The target was an AraC-type arabinose-binding/dimerisation domain-containing protein from a Nitrospinota bacterium.

Target sequence: MITFIDTGACEWKTLGEGLGEAAEVVNRSLCGAKQIRASLRWLGAGERFEAEPLSGGHQLIYVMEGSGTVVLGEKEYEVGPGAGLYLGPGEGEALRGPDGSGGPLKAFHLIGEPQ

Starting antibody Fv, numbered sequentially along each chain: VH: EVQLQQSGPELVKPGASVKMSCKASGYTSTAIDMHWVKQKPGQGLEWIGYIIPHDGDTKYNEKFKGKATLTSDKSSSTAYMELSSLTSEDSAVYYCARGASFAYWGQGTLVTVSA VL: DIVMTQSPATLSVTPGDRVSLSCRASQSVKDNLHWYRQKSHESPRLLIKYATTLQSGIPSRFSGSGSGSDFTLSINSVEPEDVGVYYCQNYIKDPATFGSGTKLEIK

Structure prediction before any mutation:
Amino acid sequence: MITFIDTGACEWKTLGEGLGEAAEVVNRSLCGAKQIRASLRWLGAGERFEAEPLSGGHQLIYVMEGSGTVVLGEKEYEVGPGAGLYLGPGEGEALRGPDGSGGPLKAFHLIGEPQ
Amino acid sequence: EVQLQQSGPELVKPGASVKMSCKASGYTSTAIDMHWVKQKPGQGLEWIGYIIPHDGDTKYNEKFKGKATLTSDKSSSTAYMELSSLTSEDSAVYYCARGASFAYWGQGTLVTVSA
Amino acid sequence: DIVMTQSPATLSVTPGDRVSLSCRASQSVKDNLHWYRQKSHESPRLLIKYATTLQSGIPSRFSGSGSGSDFTLSINSVEPEDVGVYYCQNYIKDPATFGSGTKLEIK
Repeated sequence: MITFIDTGACEWKTLGEGLGEAAEVVNRSLCGAKQIRASLRWLGAGERFEAEPLSGGHQLIYVMEGSGTVVLGEKEYEVGPGAGLYLGPGEGEALRGPDGSGGPLKAFHLIGEPQ
Repeated sequence: EVQLQQSGPELVKPGASVKMSCKASGYTSTAIDMHWVKQKPGQGLEWIGYIIPHDGDTKYNEKFKGKATLTSDKSSSTAYMELSSLTSEDSAVYYCARGASFAYWGQGTLVTVSA
Repeated sequence: DIVMTQSPATLSVTPGDRVSLSCRASQSVKDNLHWYRQKSHESPRLLIKYATTLQSGIPSRFSGSGSGSDFTLSINSVEPEDVGVYYCQNYIKDPATFGSGTKLEIK
């Protein structure tokens, strides 16, 4: 069965101090998805998002708009629209919003867990 | 797999200072919050503050400003907390916890302030 | 500071019981609400993050519900290993605050 999801109608939530906003756009409730979850992330200046390591899961982060940085270990990587990041099992990273000169960083975050 | 190893117990005199450590292993980013939490014997949990090791940026609970100092060494993946001007009210177990949801915790460092 | 009020303070149950623990915030924390269990002589362990999301590695008998200022942690069939103190916590704004805890006992 094909389910159309209007991401503009999804519930946006403020995540907490310095963590920006997110909306779940793929989950069991919205479309019956059992092995994947996805969200949109919105990070303003100085805000941050952690893709926490998953022991058995895989993650994709795709930058849709704006600019920011990805921090892996001690190294920084500047990212903009079209940048993609894959995280395998046990891997995590931090994504940070712009330092004040661009529009907010908007990203798509997908988590897949095998059965 | 993220693991946090804290330094051993401390027995100290009133008026002294103590510095404890929290070493992280298994994570891929130094840009994730490392929080510190106090628990007095038989009591609940109290947030002290956090540090982001990558930048050295800190936030403190107002109750602990002047009492606690957070520092880090990102090359060794170690966060530090120093408590100054110790009194019996500082006797507690101190935990480090990583991530916005405090997803990983160290085993705790017992500090006993005794005359 | 946001005051987190947990009830009941102590809950005594029999293995297999379904239980619910309450956490109320003095003002809206939206979905910034996390649940932890602390067993005797151990550090806290994250069970539920952001009100409803089960942490990886936590048994499915644990679930969370609520939003805004009223939250519930549910255990649909208590096991002996679930004994401990359960805390709720938010960090929607400075400072992060914890509830006073609910002690879960078996009997």

All structures and outcomes were computed, with each effect judged by how a prediction model scored the interface and nothing measured in a laboratory.

## Trial 1: Position 99

Heavy-chain G99D scored far below the starting sequence, which remained the parent. G99, in CDR-H3, had only grazed target E50, and the mutant could not be placed confidently on the target. A side chain may have crowded a spot that only glycine fitted.

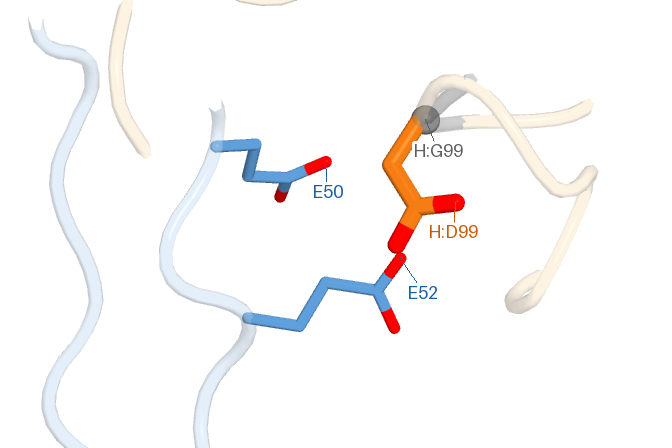
Heavy-chain G99D laid onto the parent's pose near target E50 and E52, with the old side chain gray, the new one orange and target residues blue. Only one of the repeated predictions is pictured each time, with dashes for its possible hydrogen bonds; the text counts only contacts that most of the models share.

## Trial 2: Position 33

Heavy-chain D33S scored above the parent sequence and replaced it. In CDR-H1, D33 had formed a salt bridge with target R48. Serine instead hydrogen-bonded to target E50, partly through its own backbone, while neighbouring loop residues exchanged bonds to target V71 and G73 for contacts with G92 and E93. A neutral hydroxyl probably suited the acidic E50 better than a carboxylate did.

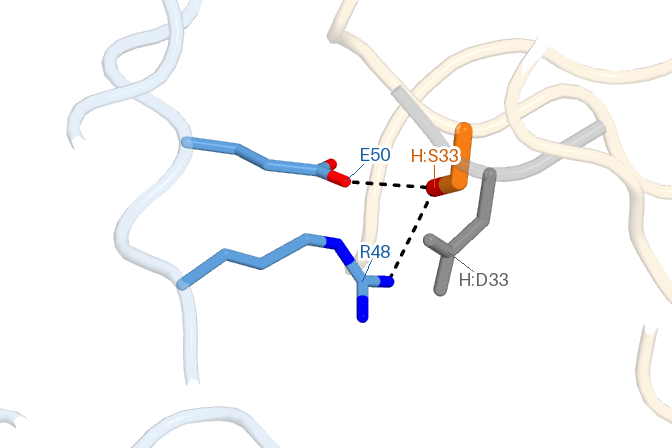
Heavy-chain D33S with target R48 and E50.

## Trial 3: Position 92

Light-chain I92Y scored level with the parent sequence and was not kept. Both residues made a backbone-to-backbone hydrogen bond from CDR-L3 to target E17. Tyrosine added packing against target G16, but light-chain Y91 lost its contacts with E17, perhaps cancelling the gain.

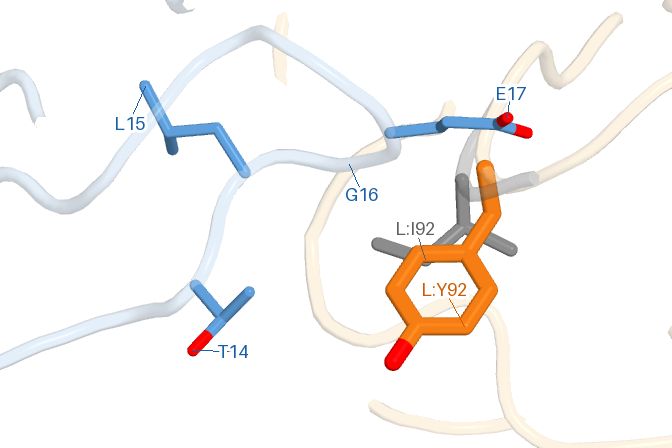
Light-chain I92Y beside target T14, L15, G16 and E17.

## Trial 4: Position 93

Light-chain K93D left the score essentially unchanged, and the parent sequence stood. The CDR-L3 lysine had scarcely reached target E17. Aspartate put a like charge near that glutamate without evident cost, suggesting a peripheral position.

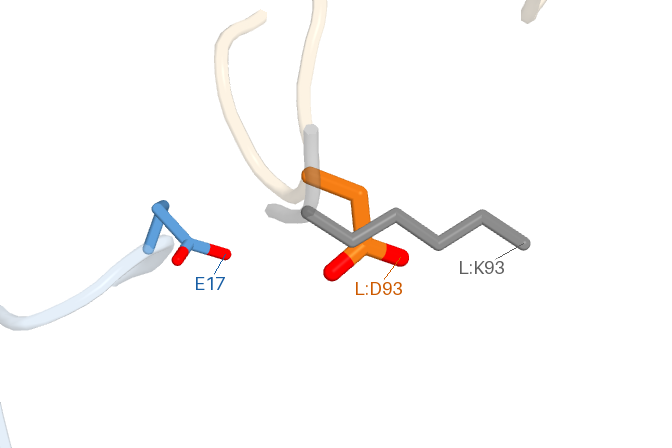
Light-chain K93D near target E17.

## Trial 5: Positions 27, 52 and 99

Heavy-chain Y27R+I52M+G99D was far inferior by the score and was discarded. In the parent sequence, Y27 had rested against target E91, I52 against R48, and G99 lightly against E50 and E52. No reliable pose emerged. G99D had been damaging alone and might have sufficed, so the other mutations could not be judged.

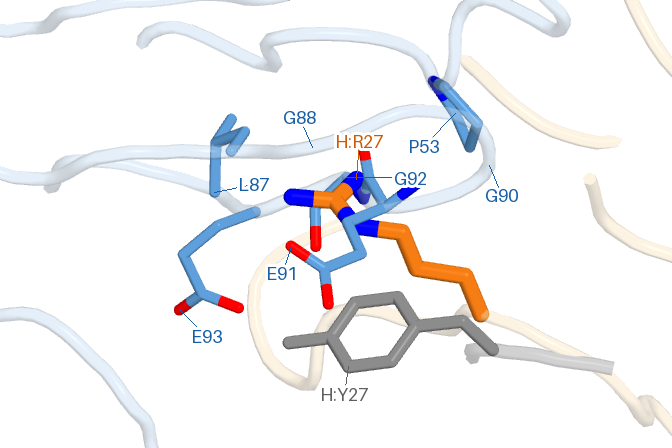
Heavy-chain Y27R laid onto the parent's pose near target P53, E91, G92 and E93.

## Trial 6: Positions 30, 32 and 50

Heavy-chain T30N+I32Y with light-chain Y50F scored on a par with the parent sequence and was not adopted. Heavy-chain I32 had packed against target G92 and E93. Tyrosine spread across E50, A51, E52 and E93, hydrogen-bonding to the backbones of A51 and E93. However, heavy-chain S29 lost target E93, and light-chain F50 only brushed target L15, where tyrosine had packed. Heavy-chain position 30 stayed marginal. Gains and losses apparently balanced.

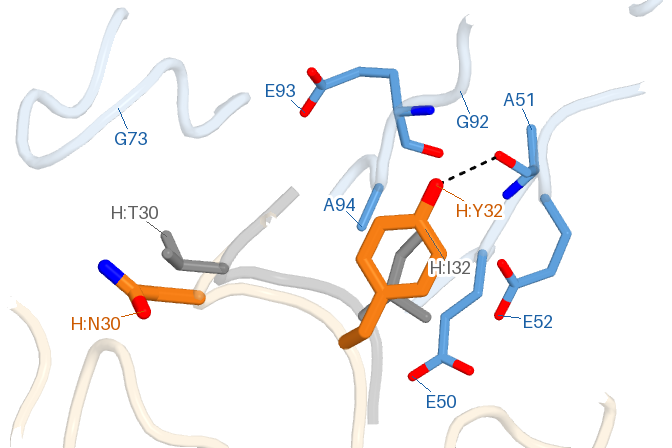
Heavy-chain T30N+I32Y with target E50, A51, E52, G73 and E93.

## Trial 7: Position 32

Alone, heavy-chain I32Y scored far below the parent sequence and was dropped. Isoleucine's packing against target G92 and E93 gave way to an uncertain pose. The ring's tolerance in trial 6 thus seemed to depend on one or both accompanying mutations, although the contacts did not reveal how.

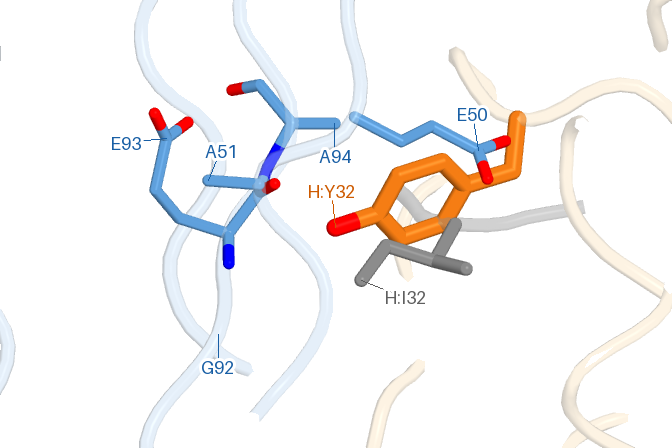
Heavy-chain I32Y near target E50, A51, G92, E93 and A94.

## Trial 8: Position 99

Heavy-chain G99R was far inferior to the parent sequence by the score and was rejected. Glycine had lain at the edge of target E50 and E52, which arginine might have complemented, yet the model found no dependable pose. With both charges disfavoured, limited space or a need for glycine's backbone flexibility was the likelier explanation.

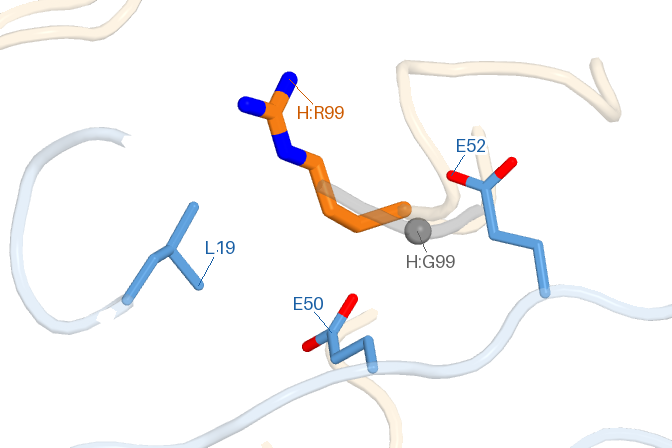
Heavy-chain G99R laid onto the parent's pose near target L19, E50 and E52.

## Trial 9: Position 33

Heavy-chain S33T was superior by the score and became the parent sequence. Threonine retained serine's hydrogen bonds to target E50 and added one to R48. Heavy-chain A100 and A103 gained contacts with target E52, although heavy-chain K59 lost its salt bridge to E17. The extra methyl group may have held the hydroxyl in a useful orientation.

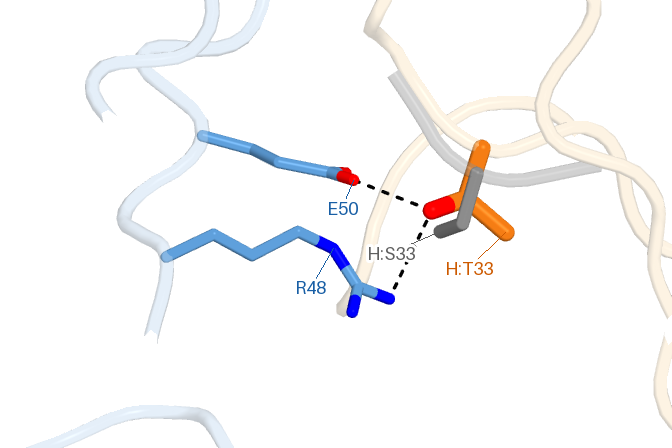
Heavy-chain S33T with target R48 and E50.

## Trial 10: Position 52

Heavy-chain I52N scored far below the parent sequence and was set aside. I52, in CDR-H2, had made only glancing contact with target R48 and R96, yet the mutant had no confident placement. Such slight contacts did not explain the loss; isoleucine may have supported the loop's shape.

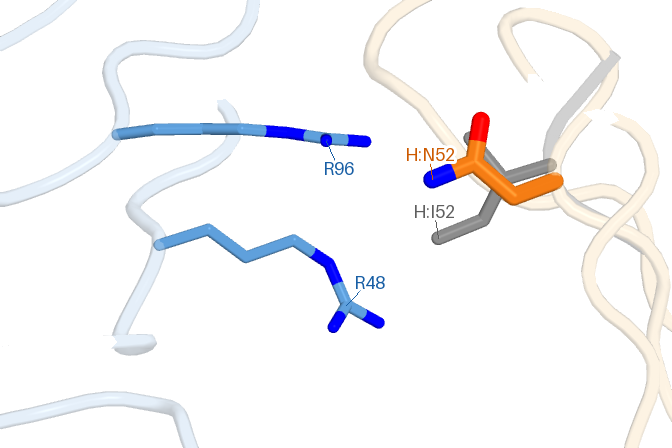
Heavy-chain I52N laid onto the parent's pose near target R48 and R96.

## Trial 11: Position 29

Heavy-chain S29R was far inferior by the score, so the parent sequence was retained. In CDR-H1, serine had nestled against target E93, hydrogen-bonding to it and, backbone to backbone, to G92. Arginine yielded no trustworthy pose. Its bulk probably outweighed any attraction to the glutamate.

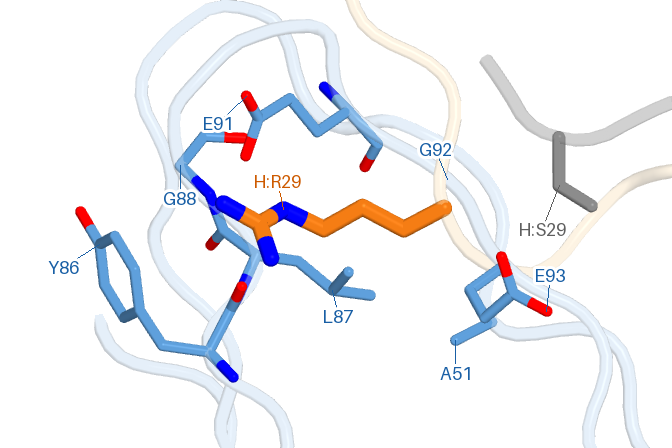
Heavy-chain S29R laid onto the parent's pose near target E91, G92 and E93.

## Trial 12: Positions 32, 92 and 94

Light-chain N32V+I92Y+D94L scored far above the parent sequence and took its place. In CDR-L1, N32 had hydrogen-bonded to the backbone of target L15, whereas valine packed along T14, L15 and G16. Light-chain Y50 now bonded to that backbone instead. Y92 kept the backbone bond to target E17 and added packing against T14. D94 had hardly met E17, but leucine lay against it and hydrogen-bonded to it through its own backbone.

Nonpolar surface appeared to suit this target loop, and removing an acid near E17 may have helped. No single mutation could be credited, and I92Y alone had been neutral in an earlier parent.

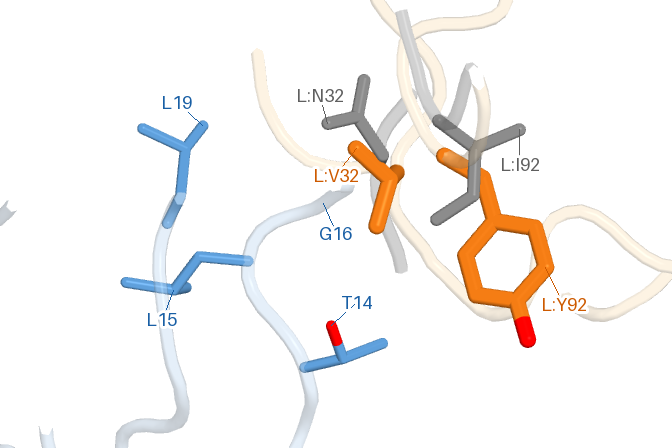
Light-chain N32V+I92Y against target T14, L15, G16 and L19.

## Trial 13: Positions 52, 50 and 91

Heavy-chain I52K with light-chain Y50S+Y91H scored far below the parent sequence and was not retained. Where isoleucine had grazed target R48, lysine pressed a like charge against it. Serine lost tyrosine's packing and hydrogen bond to target L15, and histidine gave up packing against L19 for faint contacts with L15, G16 and E17. Repulsion and lost aromatic surface could both have contributed.

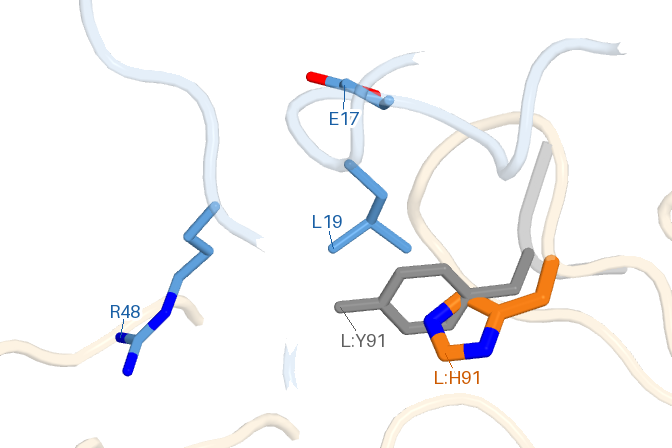
Light-chain Y91H with target E17, L19 and R48.

## Trial 14: Position 50

Heavy-chain Y50N was inferior by the score, leaving the parent sequence in place. This CDR-H2 tyrosine had only skimmed target R48, and asparagine made no lasting contact. Heavy-chain T33 also lost its packing against target E50, so the ring may have helped position its neighbours.

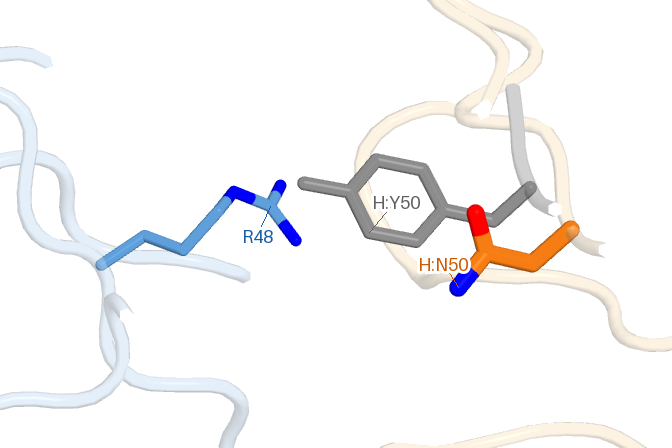
Heavy-chain Y50N near target R48.

## Trial 15: Positions 50, 55 and 98

Heavy-chain Y50F+D55Q+R98I scored far below the parent sequence and was abandoned. D55 had formed a salt bridge with target R96, while Y50 had lightly touched target R48, and R98 target E52 and P53. None of the replacements held a contact, the pose shifted, and heavy-chain S29 lost target E93. The missing salt bridge was a plausible cause but was not tested alone.

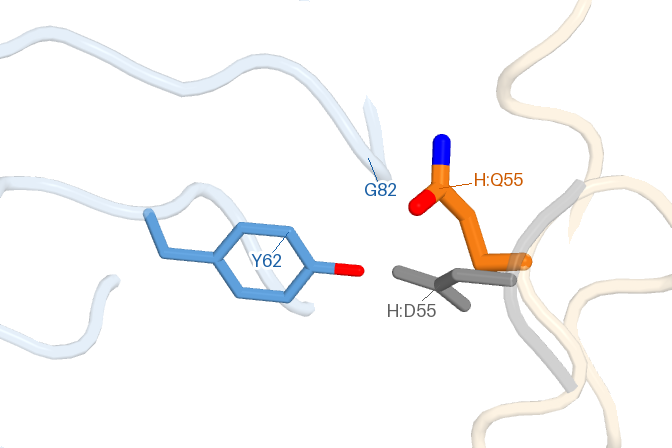
Heavy-chain D55Q, with the parent laid onto the mutant's pose, near target Y62 and G82.

## Trial 16: Positions 33, 53 and 32

Heavy-chain T33S+P53I with light-chain V32N was inferior to the parent sequence by the score and was not carried forward. Serine hydrogen-bonded to target R48 and E50 but lacked threonine's packing against E50. Heavy-chain position 53 made no steady contact as either residue. Asparagine traded valine's packing along target T14 to G16 for a bond to the L15 backbone, which light-chain Y50 lost. The result agreed with trials 9 and 12 without isolating either reversion.

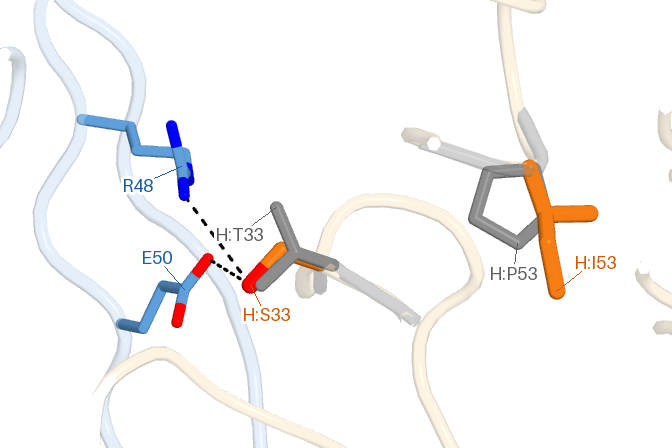
Heavy-chain T33S+P53I with target R48 and E50.

## Trial 17: Positions 55, 104 and 32

Heavy-chain D55E+Y104K with light-chain V32I scored below the parent sequence, which was kept. Glutamate preserved the salt bridge to target R96, and isoleucine covered target T14, L15 and G16 as valine had. Lysine, however, lost the CDR-H3 tyrosine's hydrogen bond to the backbone of target P53, making Y104K the likeliest, though unproven, cause.

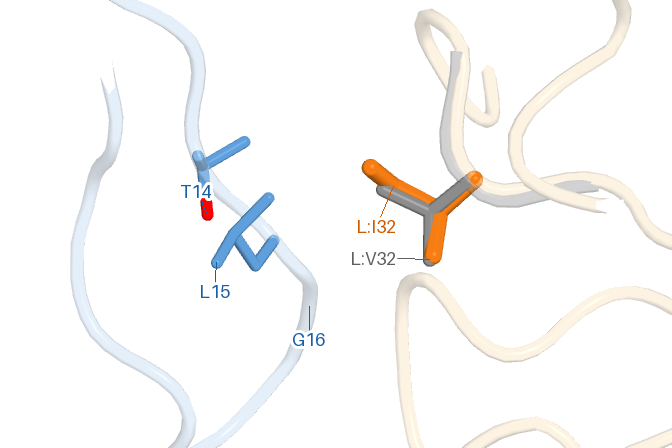
Light-chain V32I against target T14, L15 and G16.

## What the predictions favoured

The best design came from trial 12 and carried heavy-chain D33T and light-chain N32V+I92Y+D94L. It scored far above the start, with a confidently predicted interface.

Final sequence: VH: EVQLQQSGPELVKPGASVKMSCKASGYTSTAITMHWVKQKPGQGLEWIGYIIPHDGDTKYNEKFKGKATLTSDKSSSTAYMELSSLTSEDSAVYYCARGASFAYWGQGTLVTVSA VL: DIVMTQSPATLSVTPGDRVSLSCRASQSVKDVLHWYRQKSHESPRLLIKYATTLQSGIPSRFSGSGSGSDFTLSINSVEPEDVGVYYCQNYYKLPATFGSGTKLEIK

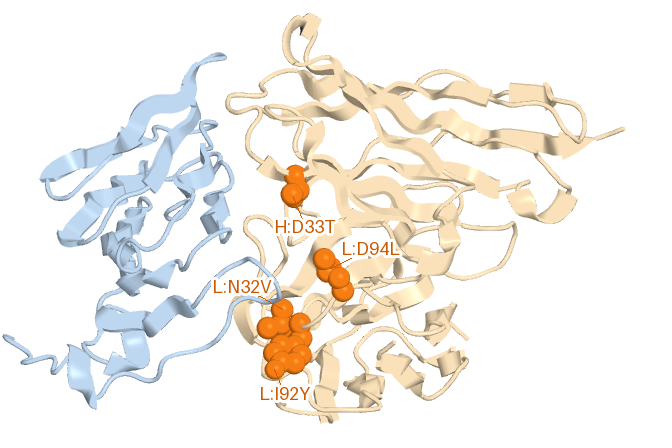
The final complex, with the target pale blue, the binder pale orange and side chains that differ from the start as orange spheres.

On the heavy chain, the predictions favoured a small hydroxyl residue at 33, preferably threonine, facing target E50. They also supported keeping S29 and I32 against target E93, an acid at 55 opposite target R96, and Y104 at the target P53 backbone. H54, never varied, engaged target V71 and E76.

On the light chain, they favoured nonpolar and aromatic cover for the target loop from T14 to L19, supplied collectively by V32, Y50, Y91, Y92 and L94. Backbone hydrogen bonds to target E17 and a salt bridge from D31 to target K13 completed that patch.

The changes to avoid were heavy-chain mutations that put either charge at G99, arginine at S29, an unaccompanied tyrosine at I32, or asparagine at Y50 or I52. Although much of the site was acidic, the predictions favoured close fit and neutral hydrogen bonding over added positive charge.